# Engineering an antibody Fv against a ribonuclease P protein

The surface covered by this antibody spanned a charged loop, its neighbouring strand residues and a helix bearing exposed aromatic rings. It belonged to the protein component of ribonuclease P from Chromatiales. All structures and outcomes here were computed, and none was confirmed by experiment.

Target: MVLYRPNDLDRPRLGLAIAKKCARRAVERNRLKRLARESFRRAYYRLPAVDIVVLCAQGAPQESNQRLFDVLERAWAHIGTSSCVES

Starting Fv: VH: QVQLVQSGAEVKKPGASVKVSCKASGYTDTEYGMHWVRQAPGQRLEWMGDIDPEYDVPGYNQKFKGRVTITRDTSASTAYMELSSLRSEDTAVYYCARKDRYRIDSWGQGTLVTVSS VL: DIVMTQSPLSLPVTPGEPASISCRSRQSLVNSNGNILLAWYLQKPGQSPQLLIYKGSNRDSGVPDRFSGSGSGTDFTLKISRVEAEDVGVYYCFQYRPKYSTFGGGTKLEIK

Predicted structure:
């Protein structure tokens, strides 16, 4: 799950909120954080000036790397539309 | 007050590479972007690329893509620009410029790179 | 990338008279927050560029108030209300939208 809101900069920023109740093991949390950071870096110049928070969705630790990348890419594309967006 | 100090002038042959450094000093601001700009003798300013303040995502002018690499070492407060496969047309003064939010106000002194056969 | 067209290329001015420099982009320079990503620089002979205006109209600290920037998303103007001898040099507009930044072609301001 991805939340976002406008910021006062000219670039996006990424925050990660991977709760233990969603990913109980540190390796699972670190994997999810690494995937989110890499996906964000790849999308960086497609994103508007928003602060983004990536939250762990139920079942996310059990998904493949490719599935998680696909979900994140769709989320970035949604943020990048010309529609008005709120947190 | 921020000062940007660049490495010294260089003379290179065609086909070589050059790596210019840009060291920031003067205050403890933890967040900055860095732009690289060049100016050939008698010519206008030309943007080469930048690197973001947090994620090490570089951006490059397509004219130079493939030949320019912009990096930084945050622990040393130093940014780098490397230009490969040098040509005589690359003879220019190379500047770094530090971005703080919406202001790009701190410029290095410039580094003259001369490419001659 | 965003093409910036700057005019005039050469601007001879009598001291004390106003000067106006135009810059046009093919794309809007307004970001998602409504901020204009357009700056103006002066490069005096033998010096690094110095910032005059950022965000389209915000004067940088220490810049005399005879300099003003204005404009909309694609058309921008730098005005000098009374040109002084120290104002000679080359003026550049600069757009800094992510992913690519671009300079205008420059305007050489001279005392005639």
């Amino acid at each position: 799950m991805v939340l976002y809101r406008p910021n006062d900069l000219d670039r996006p920023r990424l925050g990660l909120a991977i709760a233990k109740k969603c990913a109980r093991r540190a390796v699972e949390r670190n994997r999810l954080k690494r995937l989110a950071r890499e996906s964000f870096r790849r999308a960086y110049y497609r994103l508007p000036a928003v602060d983004i928070v990536v939250l762990c969705a139920q079942g996310a630790p059990q998904e493949s790397n490719q599935r998680l990348f696909d979900v994140l890419e769709r989320a970035w594309a949604h943020i990048g539309t010309s529609s008005c967006v709120e947190s | 007050q921020v000062q940007l100090v660049q490495s010294g002038a260089e003379v290179k042959k065609p086909g070589a590479s050059v790596k210019v450094s840009c060291k920031a000093s003067g205050y403890t601001d933890t967040e900055y972007g860095m732009h690289w700009v060049r100016q050939a003798p008698g010519q206008r300013l030309e943007w080469m690329g930048d690197i973001d303040p947090e994620y090490d995502v570089p951006g490059y002018n397509q004219k130079f893509k493939g030949r320019v690499t912009i990096t930084r070492d945050t622990s040393a407060s130093t940014a780098y620009m490397e230009l490969s496969s040098l040509r005589s047309e690359d003879t220019a003064v190379y500047y770094c410029a530090r971005k703080d939010r919406y202001r790009i106000d701190s410029w290095g002194q410039g580094t003259l790179v001369t490419v001659s056969s | 990338d965003i093409v910036m067209t700057q005019s005039p290329l050469s601007l001879p001015v009598t001291p004390g008279e106003p000067a106006s420099i135009s810059c046009r982009s093919r794309q809007s320079l307004v970001n998602s927050n409504g901020n204009i990503l357009l700056a103006w620089y002066l490069q005096k002979p033998g010096q690094s560029p110095q910032l005059l205006i950022y965000k389209g109209s915000n004067r940088d600290s220490g810049v005399p108030d005879r300099f003003s920037g204005s404009g909309s998303g694609t058309d921008f103007t730098l005005k000098i209300s009374r040109v002084e001898a120290e104002d000679v040099g080359v003026y550049y507009c600069f757009q800094y939208r992510p992913k690519y930044s671009t300079f205008g072609g420059g305007t050489k301001l001279e005392i005639k």

Numbering is sequential along each chain. Antibody residues are labelled heavy-chain or light-chain, and unlabelled residues are the target's.

In the starting model, CDR-H2 lay against Arg11, Arg13 and the helix carrying Phe40, Arg41, Tyr44 and Tyr45. CDR-H3 and CDR-L1 met the loop from Asn7 to Asp10, while CDR-L3 touched Tyr45. Each mutant was built from and compared with the best design so far, called the working design.

## Heavy-chain G33T + P58A

This mutant was predicted to bind more strongly than the starting Fv and became the working design. In CDR-H1, heavy-chain Thr33 packed against Arg11, where glycine had made no steady contact. Heavy-chain Ala58, like the proline, only grazed Tyr45. Nearby, heavy-chain Asp52 gained a salt bridge to Arg11 and a hydrogen bond to Tyr44, and heavy-chain Glu54 paired with Arg13. Better organization around Arg11 may explain the gain, although neither replacement was tested alone.

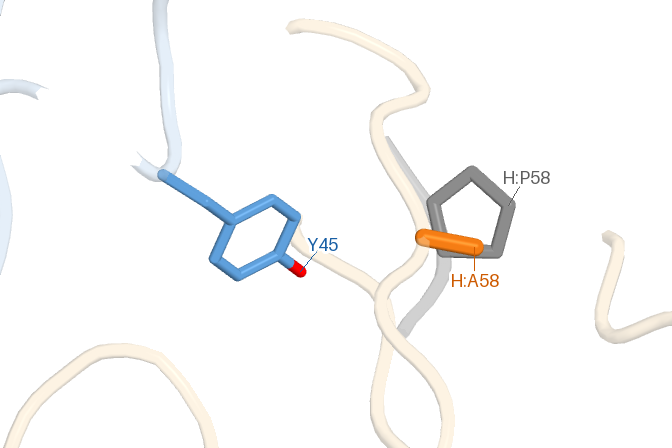
Heavy-chain P58A beside Tyr45, with the old side chain gray, the new one orange and target residues blue. Each close-up shows one of several predicted models, with close polar atoms joined by dashes; the text goes by what most predictions agree on, which may be fewer bonds.

## Heavy-chain Y55I with light-chain N31G

This mutant was predicted to bind less avidly than the working design. Heavy-chain Tyr55 had packed against Arg13, Leu14, Phe40 and Tyr44 and hydrogen-bonded to the Leu14 backbone. Isoleucine, shorter and without a hydroxyl, reached only the helix. Light-chain Gly31 gave up just a marginal contact with Leu9, making the missing tyrosine the likelier cause.

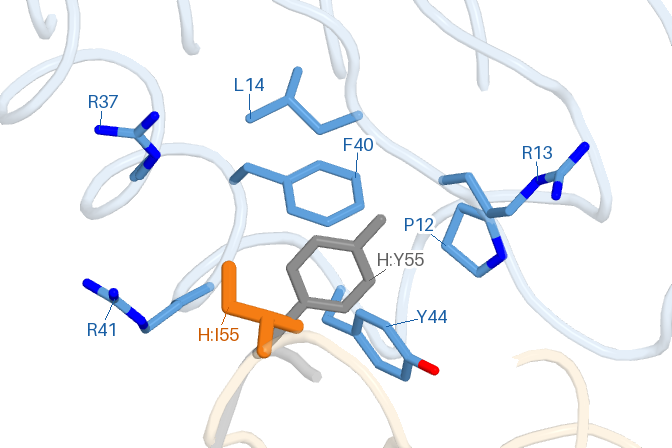
Heavy-chain Y55I among Arg13, Leu14, Phe40, Arg41 and Tyr44.

## Heavy-chain Y102F with light-chain L37F

Predicted binding went up, and both replacements were carried forward. In CDR-H3, heavy-chain Phe102 traded the tyrosine's hydrogen bond to the Asp8 backbone for packing on Asp8 and Leu9. Light-chain Phe37 reached Ala49, where leucine had lacked a steady partner. Added nonpolar contact plausibly outweighed the lost bond, though the credit could not be divided.

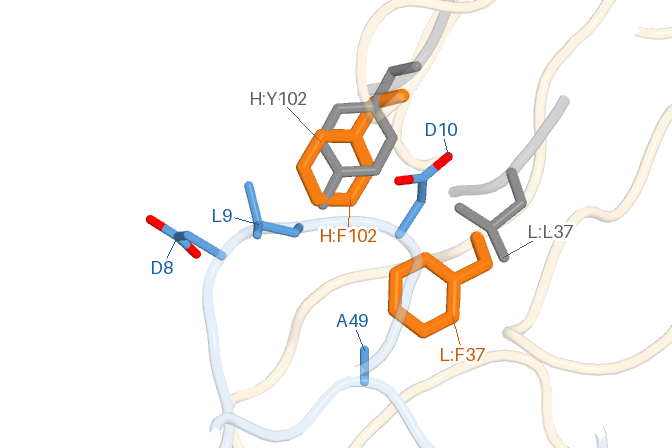
Heavy-chain Y102F and light-chain L37F with Asp8, Leu9, Asp10 and Ala49.

## Heavy-chain D52A + F102S with light-chain R97S

Once these replacements were made, the Fv was expected to grip far more loosely, and no reliable complex could be modelled. Alanine removed the heavy-chain Asp52 carboxylate that linked Arg11 and Tyr44, while serine removed the heavy-chain ring lying on Asp8 and Leu9. Light-chain Arg97 had only brushed Asp10. Stripping two contact points together was probably too costly.

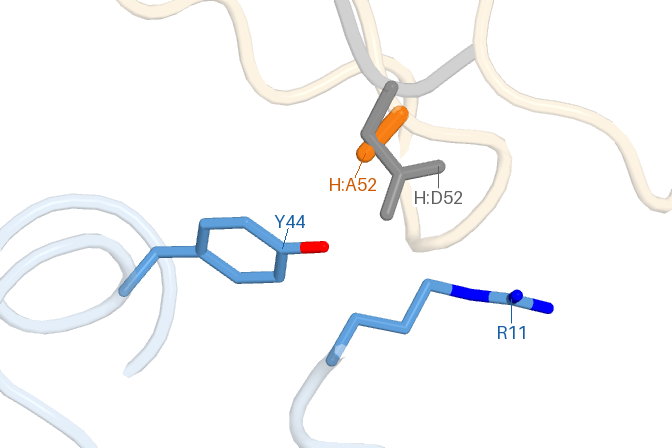
Heavy-chain D52A beside Arg11 and Tyr44.

## Heavy-chain V57T + F102N

The modelled interaction suffered. Heavy-chain Val57 had packed against Arg41, Tyr44 and Tyr45; threonine kept the two tyrosines and hydrogen-bonded to the Arg41 backbone. Heavy-chain Asn102 bonded to the Asp8 backbone but lost the packing on Leu9. New hydrogen bonds apparently did not repay the nonpolar contact, perhaps because polar groups must shed water to form them.

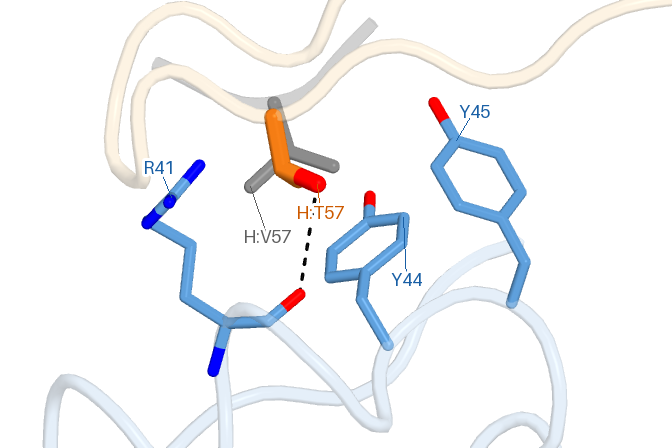
Heavy-chain V57T against Arg41, Tyr44 and Tyr45.

## Heavy-chain Y55W + R101H

Weaker binding than the working design's was predicted. Heavy-chain Trp55 spread along the helix to Arg37 but lacked the tyrosine's hydrogen bonds to Arg13 and the Leu14 backbone. Heavy-chain His101 added bonds to Asp10 and Arg11, where arginine had simply packed on Leu9. The antibody shifted on the target, suggesting that these new contacts came at the expense of the overall fit.

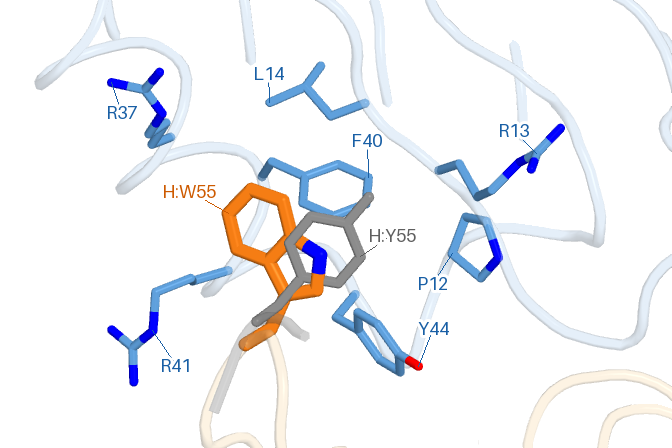
Heavy-chain Y55W among Arg13, Leu14, Arg37, Phe40 and Tyr44.

## Heavy-chain D52N with light-chain S28T + Y100K

This mutant was expected to bind less avidly than the working design. Neutral heavy-chain Asn52 kept the hydrogen bond to Tyr44 but lost the salt bridge to Arg11, which now lay near the like-charged heavy-chain Lys99. Light-chain Lys100 gave up most of the tyrosine's packing on Tyr45, while light-chain Thr28 picked up Ser87. Either the lost charge or the lost ring could have been responsible.

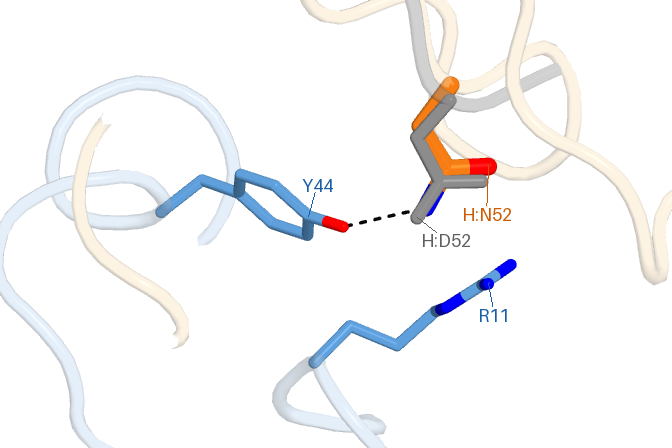
Heavy-chain D52N beside Arg11 and Tyr44.

## Heavy-chain Y55A + V57I with light-chain Y100R

Computed binding fell steeply, leaving no dependable structure to inspect. Heavy-chain Ala55 was too small to bridge strand and helix as tyrosine had. The other replacements enlarged heavy-chain Val57 and removed the light-chain ring on Tyr45, so several contacts with the helix were probably disturbed together.

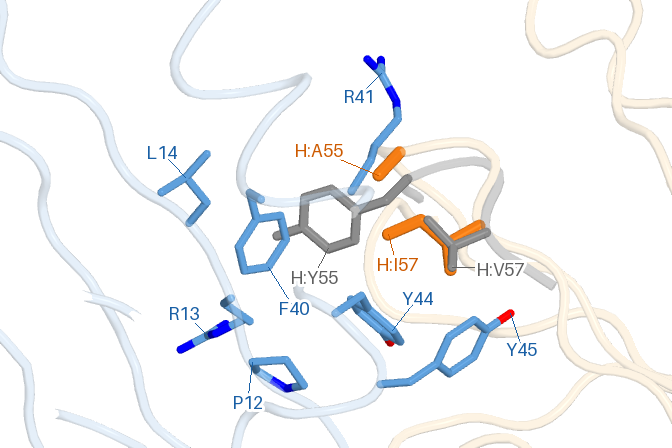
Heavy-chain Y55A + V57I with Arg13, Leu14, Phe40, Tyr44 and Tyr45.

## Heavy-chain D52E with light-chain K99R

With these replacements, the predicted grip loosened. Heavy-chain Glu52 retained the salt bridge to Arg11 but not the hydrogen bond to Tyr44, the reverse of asparagine. Light-chain Arg99 packed on Val85, whereas lysine had skimmed Tyr45. Aspartate seemed to have both the charge and the length to engage Arg11 and Tyr44 at once.

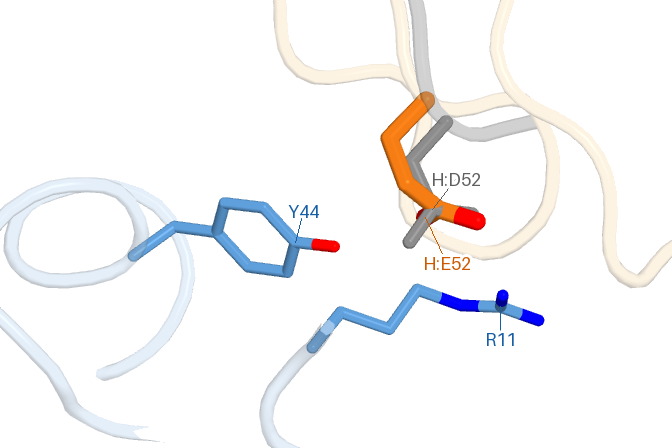
Heavy-chain D52E beside Arg11 and Tyr44.

## Heavy-chain T33D with light-chain Y96D

The computed interaction weakened. Heavy-chain Thr33 had packed on Arg11 and light-chain Tyr96 on Asp10. Both new aspartates instead sat close to Asp10, so charge repulsion probably compounded the loss of packing.

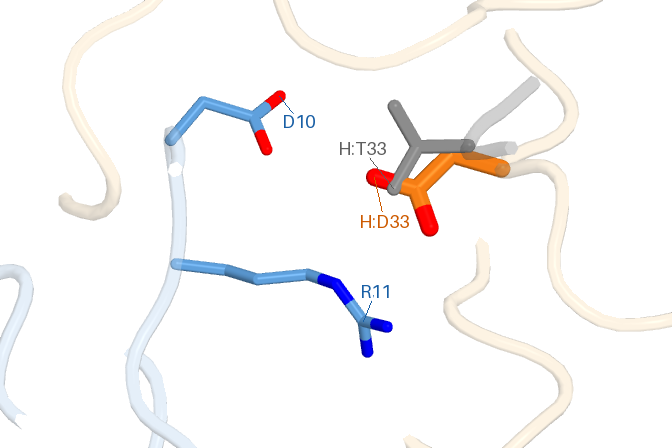
Heavy-chain T33D near Asp10 and Arg11.

## Heavy-chain Y55S with light-chain N35W

Much weaker binding was predicted, and the model found no convincing placement. Heavy-chain Ser55 kept a hydroxyl but presumably could not carry it as far as Leu14, nor replace the ring on Phe40. Light-chain Trp35 also displaced an asparagine that had hydrogen-bonded to Asp8 and the Asn7 backbone.

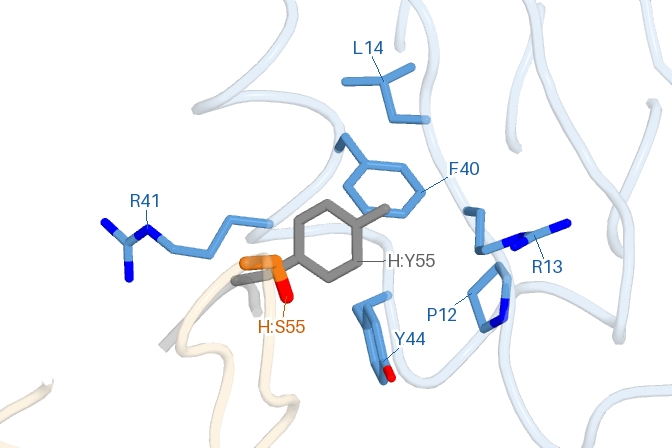
Heavy-chain Y55S among Arg13, Leu14, Phe40 and Tyr44.

## Heavy-chain Y55K with light-chain S32F

This mutant was expected to bind far less avidly, and its position on the target was uncertain. Heavy-chain Lys55 exchanged a flat ring for a flexible positive side chain, probably a poor match for a site flanked by Arg13 and Arg41. Light-chain Phe32 added bulk where serine had lightly touched Pro6, Ser83 and Val85, and may have contributed.

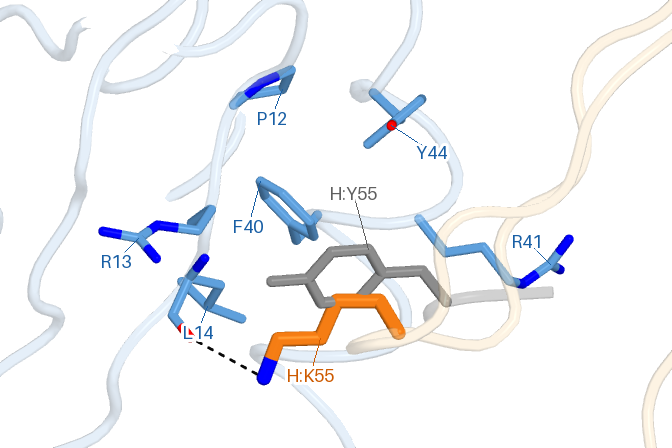
Heavy-chain Y55K among Arg13, Phe40, Arg41 and Tyr44.

## Heavy-chain V57F with light-chain V30W

Predicted binding dropped sharply. Heavy-chain Phe57 reached Phe40 but stopped packing on Tyr45, and neighbouring heavy-chain Tyr55 lost its contacts with Arg13. Light-chain Trp30, like valine, only skimmed the target's C-terminal end. Crowding in CDR-H2 was plausible, although the contacts did not fully explain so large a loss.

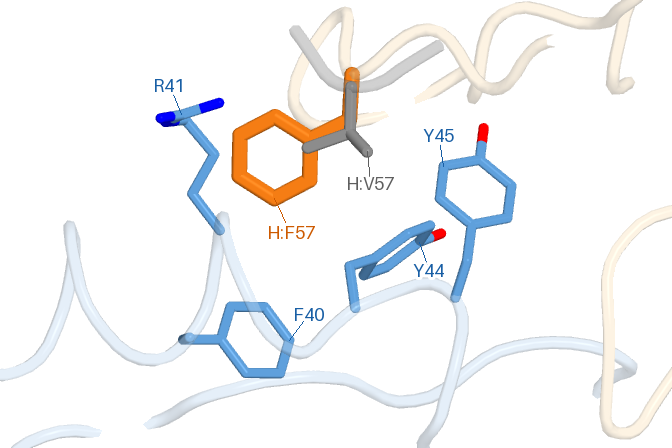
Heavy-chain V57F against Phe40, Arg41, Tyr44 and Tyr45.

## Heavy-chain E54W + G59L with light-chain P98M

After these replacements, the Fv was predicted to hold on much more loosely. Heavy-chain Trp54 forfeited the salt bridge to Arg13 and found no steady partner. Heavy-chain Leu59 packed on Tyr44 and Tyr45 but lost glycine's backbone hydrogen bond to Tyr45. Light-chain Met98 lost proline's faint contact with Leu47. The antibody shifted, and heavy-chain Asp50 and Val57 both released Tyr45, suggesting that leucine had intruded on its site.

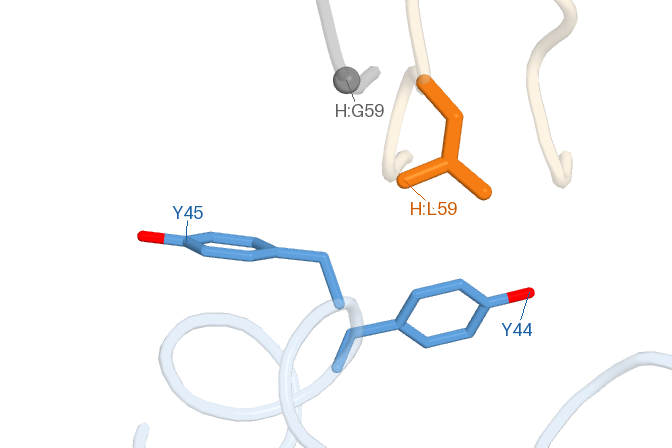
Heavy-chain G59L beside Tyr44 and Tyr45.

## Heavy-chain G59D with light-chain P98R

The modelled interaction suffered greatly. Heavy-chain Asp59 kept the backbone bond to Tyr45 and packed against it, but the bond from heavy-chain Asp50 to Tyr45 again disappeared. Light-chain Arg98 bonded to the Ser87 backbone instead of grazing Leu47. Tyr45 may need the room that glycine leaves, but both mutants at this position also removed light-chain Pro98, which could equally have mattered.

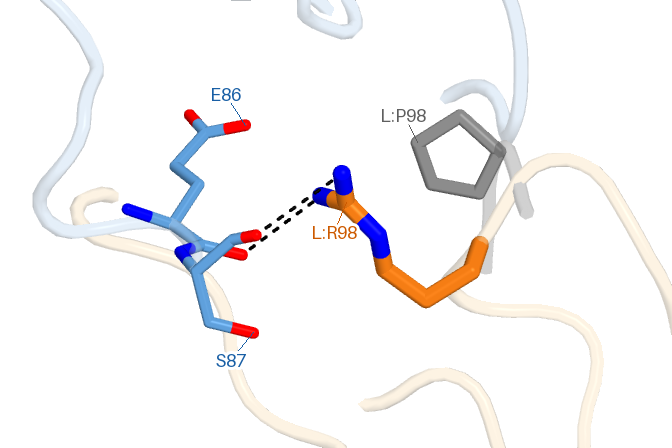
Light-chain P98R near Glu86 and Ser87, with the old binder superimposed on the new pose.

## Heavy-chain P53I + D100K with light-chain Y96F

Stronger binding was predicted, and this mutant became the working design. Heavy-chain Ile53, like the proline, had no steady contact. Heavy-chain Lys100 just reached Asp10, which the aspartate had not, and light-chain Phe96 preserved the tyrosine's packing there. Heavy-chain Phe102 also gained a backbone bond to Asp10. Exchanging a negative charge for a positive one near this acidic residue may have helped, though no replacement was isolated.

Heavy-chain Glu54 switched from Arg13 to Arg11, and heavy-chain Tyr55 lost its hydrogen bond to Arg13. Those Arg13 bonds, also missing from several less favored mutants, therefore appeared dispensable.

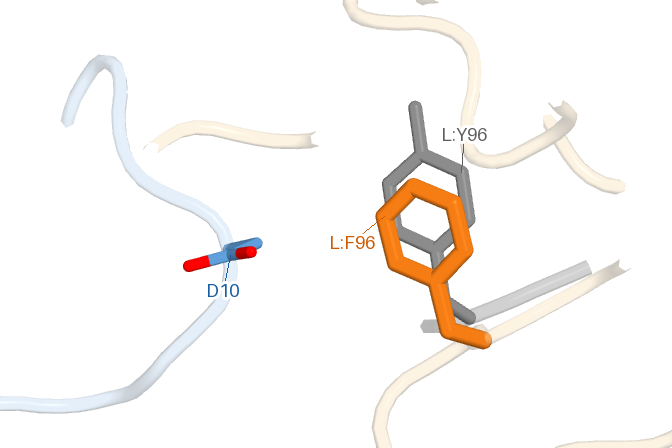
Light-chain Y96F against Asp10.

## Light-chain K99M + Y100P

This mutant was expected to bind about as well as the working design, which was retained. Light-chain Pro100 lost the tyrosine's packing on Tyr45, but light-chain Met99 packed there, where lysine had hardly reached. One nonpolar contact apparently stood in for the other.

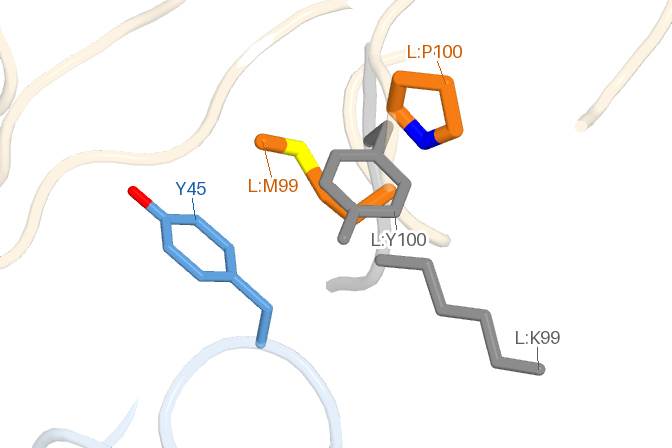
Light-chain K99M + Y100P beside Tyr45.

## The final design

The best design carried heavy-chain G33T + P53I + P58A + D100K + Y102F and light-chain L37F + Y96F. It was predicted to bind far better than the starting Fv, with a confidently modelled interface.

Final Fv: VH: QVQLVQSGAEVKKPGASVKVSCKASGYTDTEYTMHWVRQAPGQRLEWMGDIDIEYDVAGYNQKFKGRVTITRDTSASTAYMELSSLRSEDTAVYYCARKKRFRIDSWGQGTLVTVSS VL: DIVMTQSPLSLPVTPGEPASISCRSRQSLVNSNGNIFLAWYLQKPGQSPQLLIYKGSNRDSGVPDRFSGSGSGTDFTLKISRVEAEDVGVYYCFQFRPKYSTFGGGTKLEIK

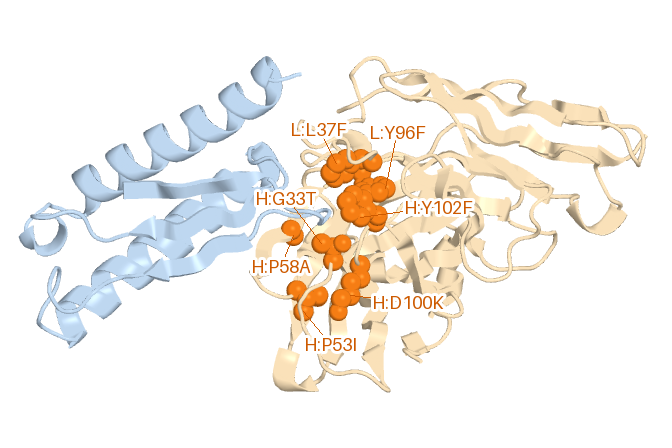
The final complex, with the target pale blue, the binder pale orange and side chains that differ from the start as orange spheres.

## What the target wants from a binder

At the strand and helix, the predictions favored heavy-chain Tyr55, with its ring on Arg13 and Phe40 and a hydrogen bond to the Leu14 backbone. They favored a short acid, heavy-chain Asp52, linking Arg11 and Tyr44, and a compact nonpolar side chain, heavy-chain Val57, against the helix. Tyr45 was held by hydrogen bonds from heavy-chain Asp50 and Gly59 and by CDR-L3 packing, which either tyrosine or a neighbouring methionine could supply.

At the acidic loop, the predictions favored aromatic packing and positive charge. Heavy-chain Phe102 covered Asp8 to Asp10, light-chain Phe37 and Phe96 lay against Asp10, and heavy-chain Lys99 formed a salt bridge with it.

They disfavored acids near Asp10, small polar residues at heavy-chain position 102, extra bulk at heavy-chain positions 57 and 59, and every tested replacement of heavy-chain Asp52 or Tyr55. Because replacements always came in groups, each preference remains an inference.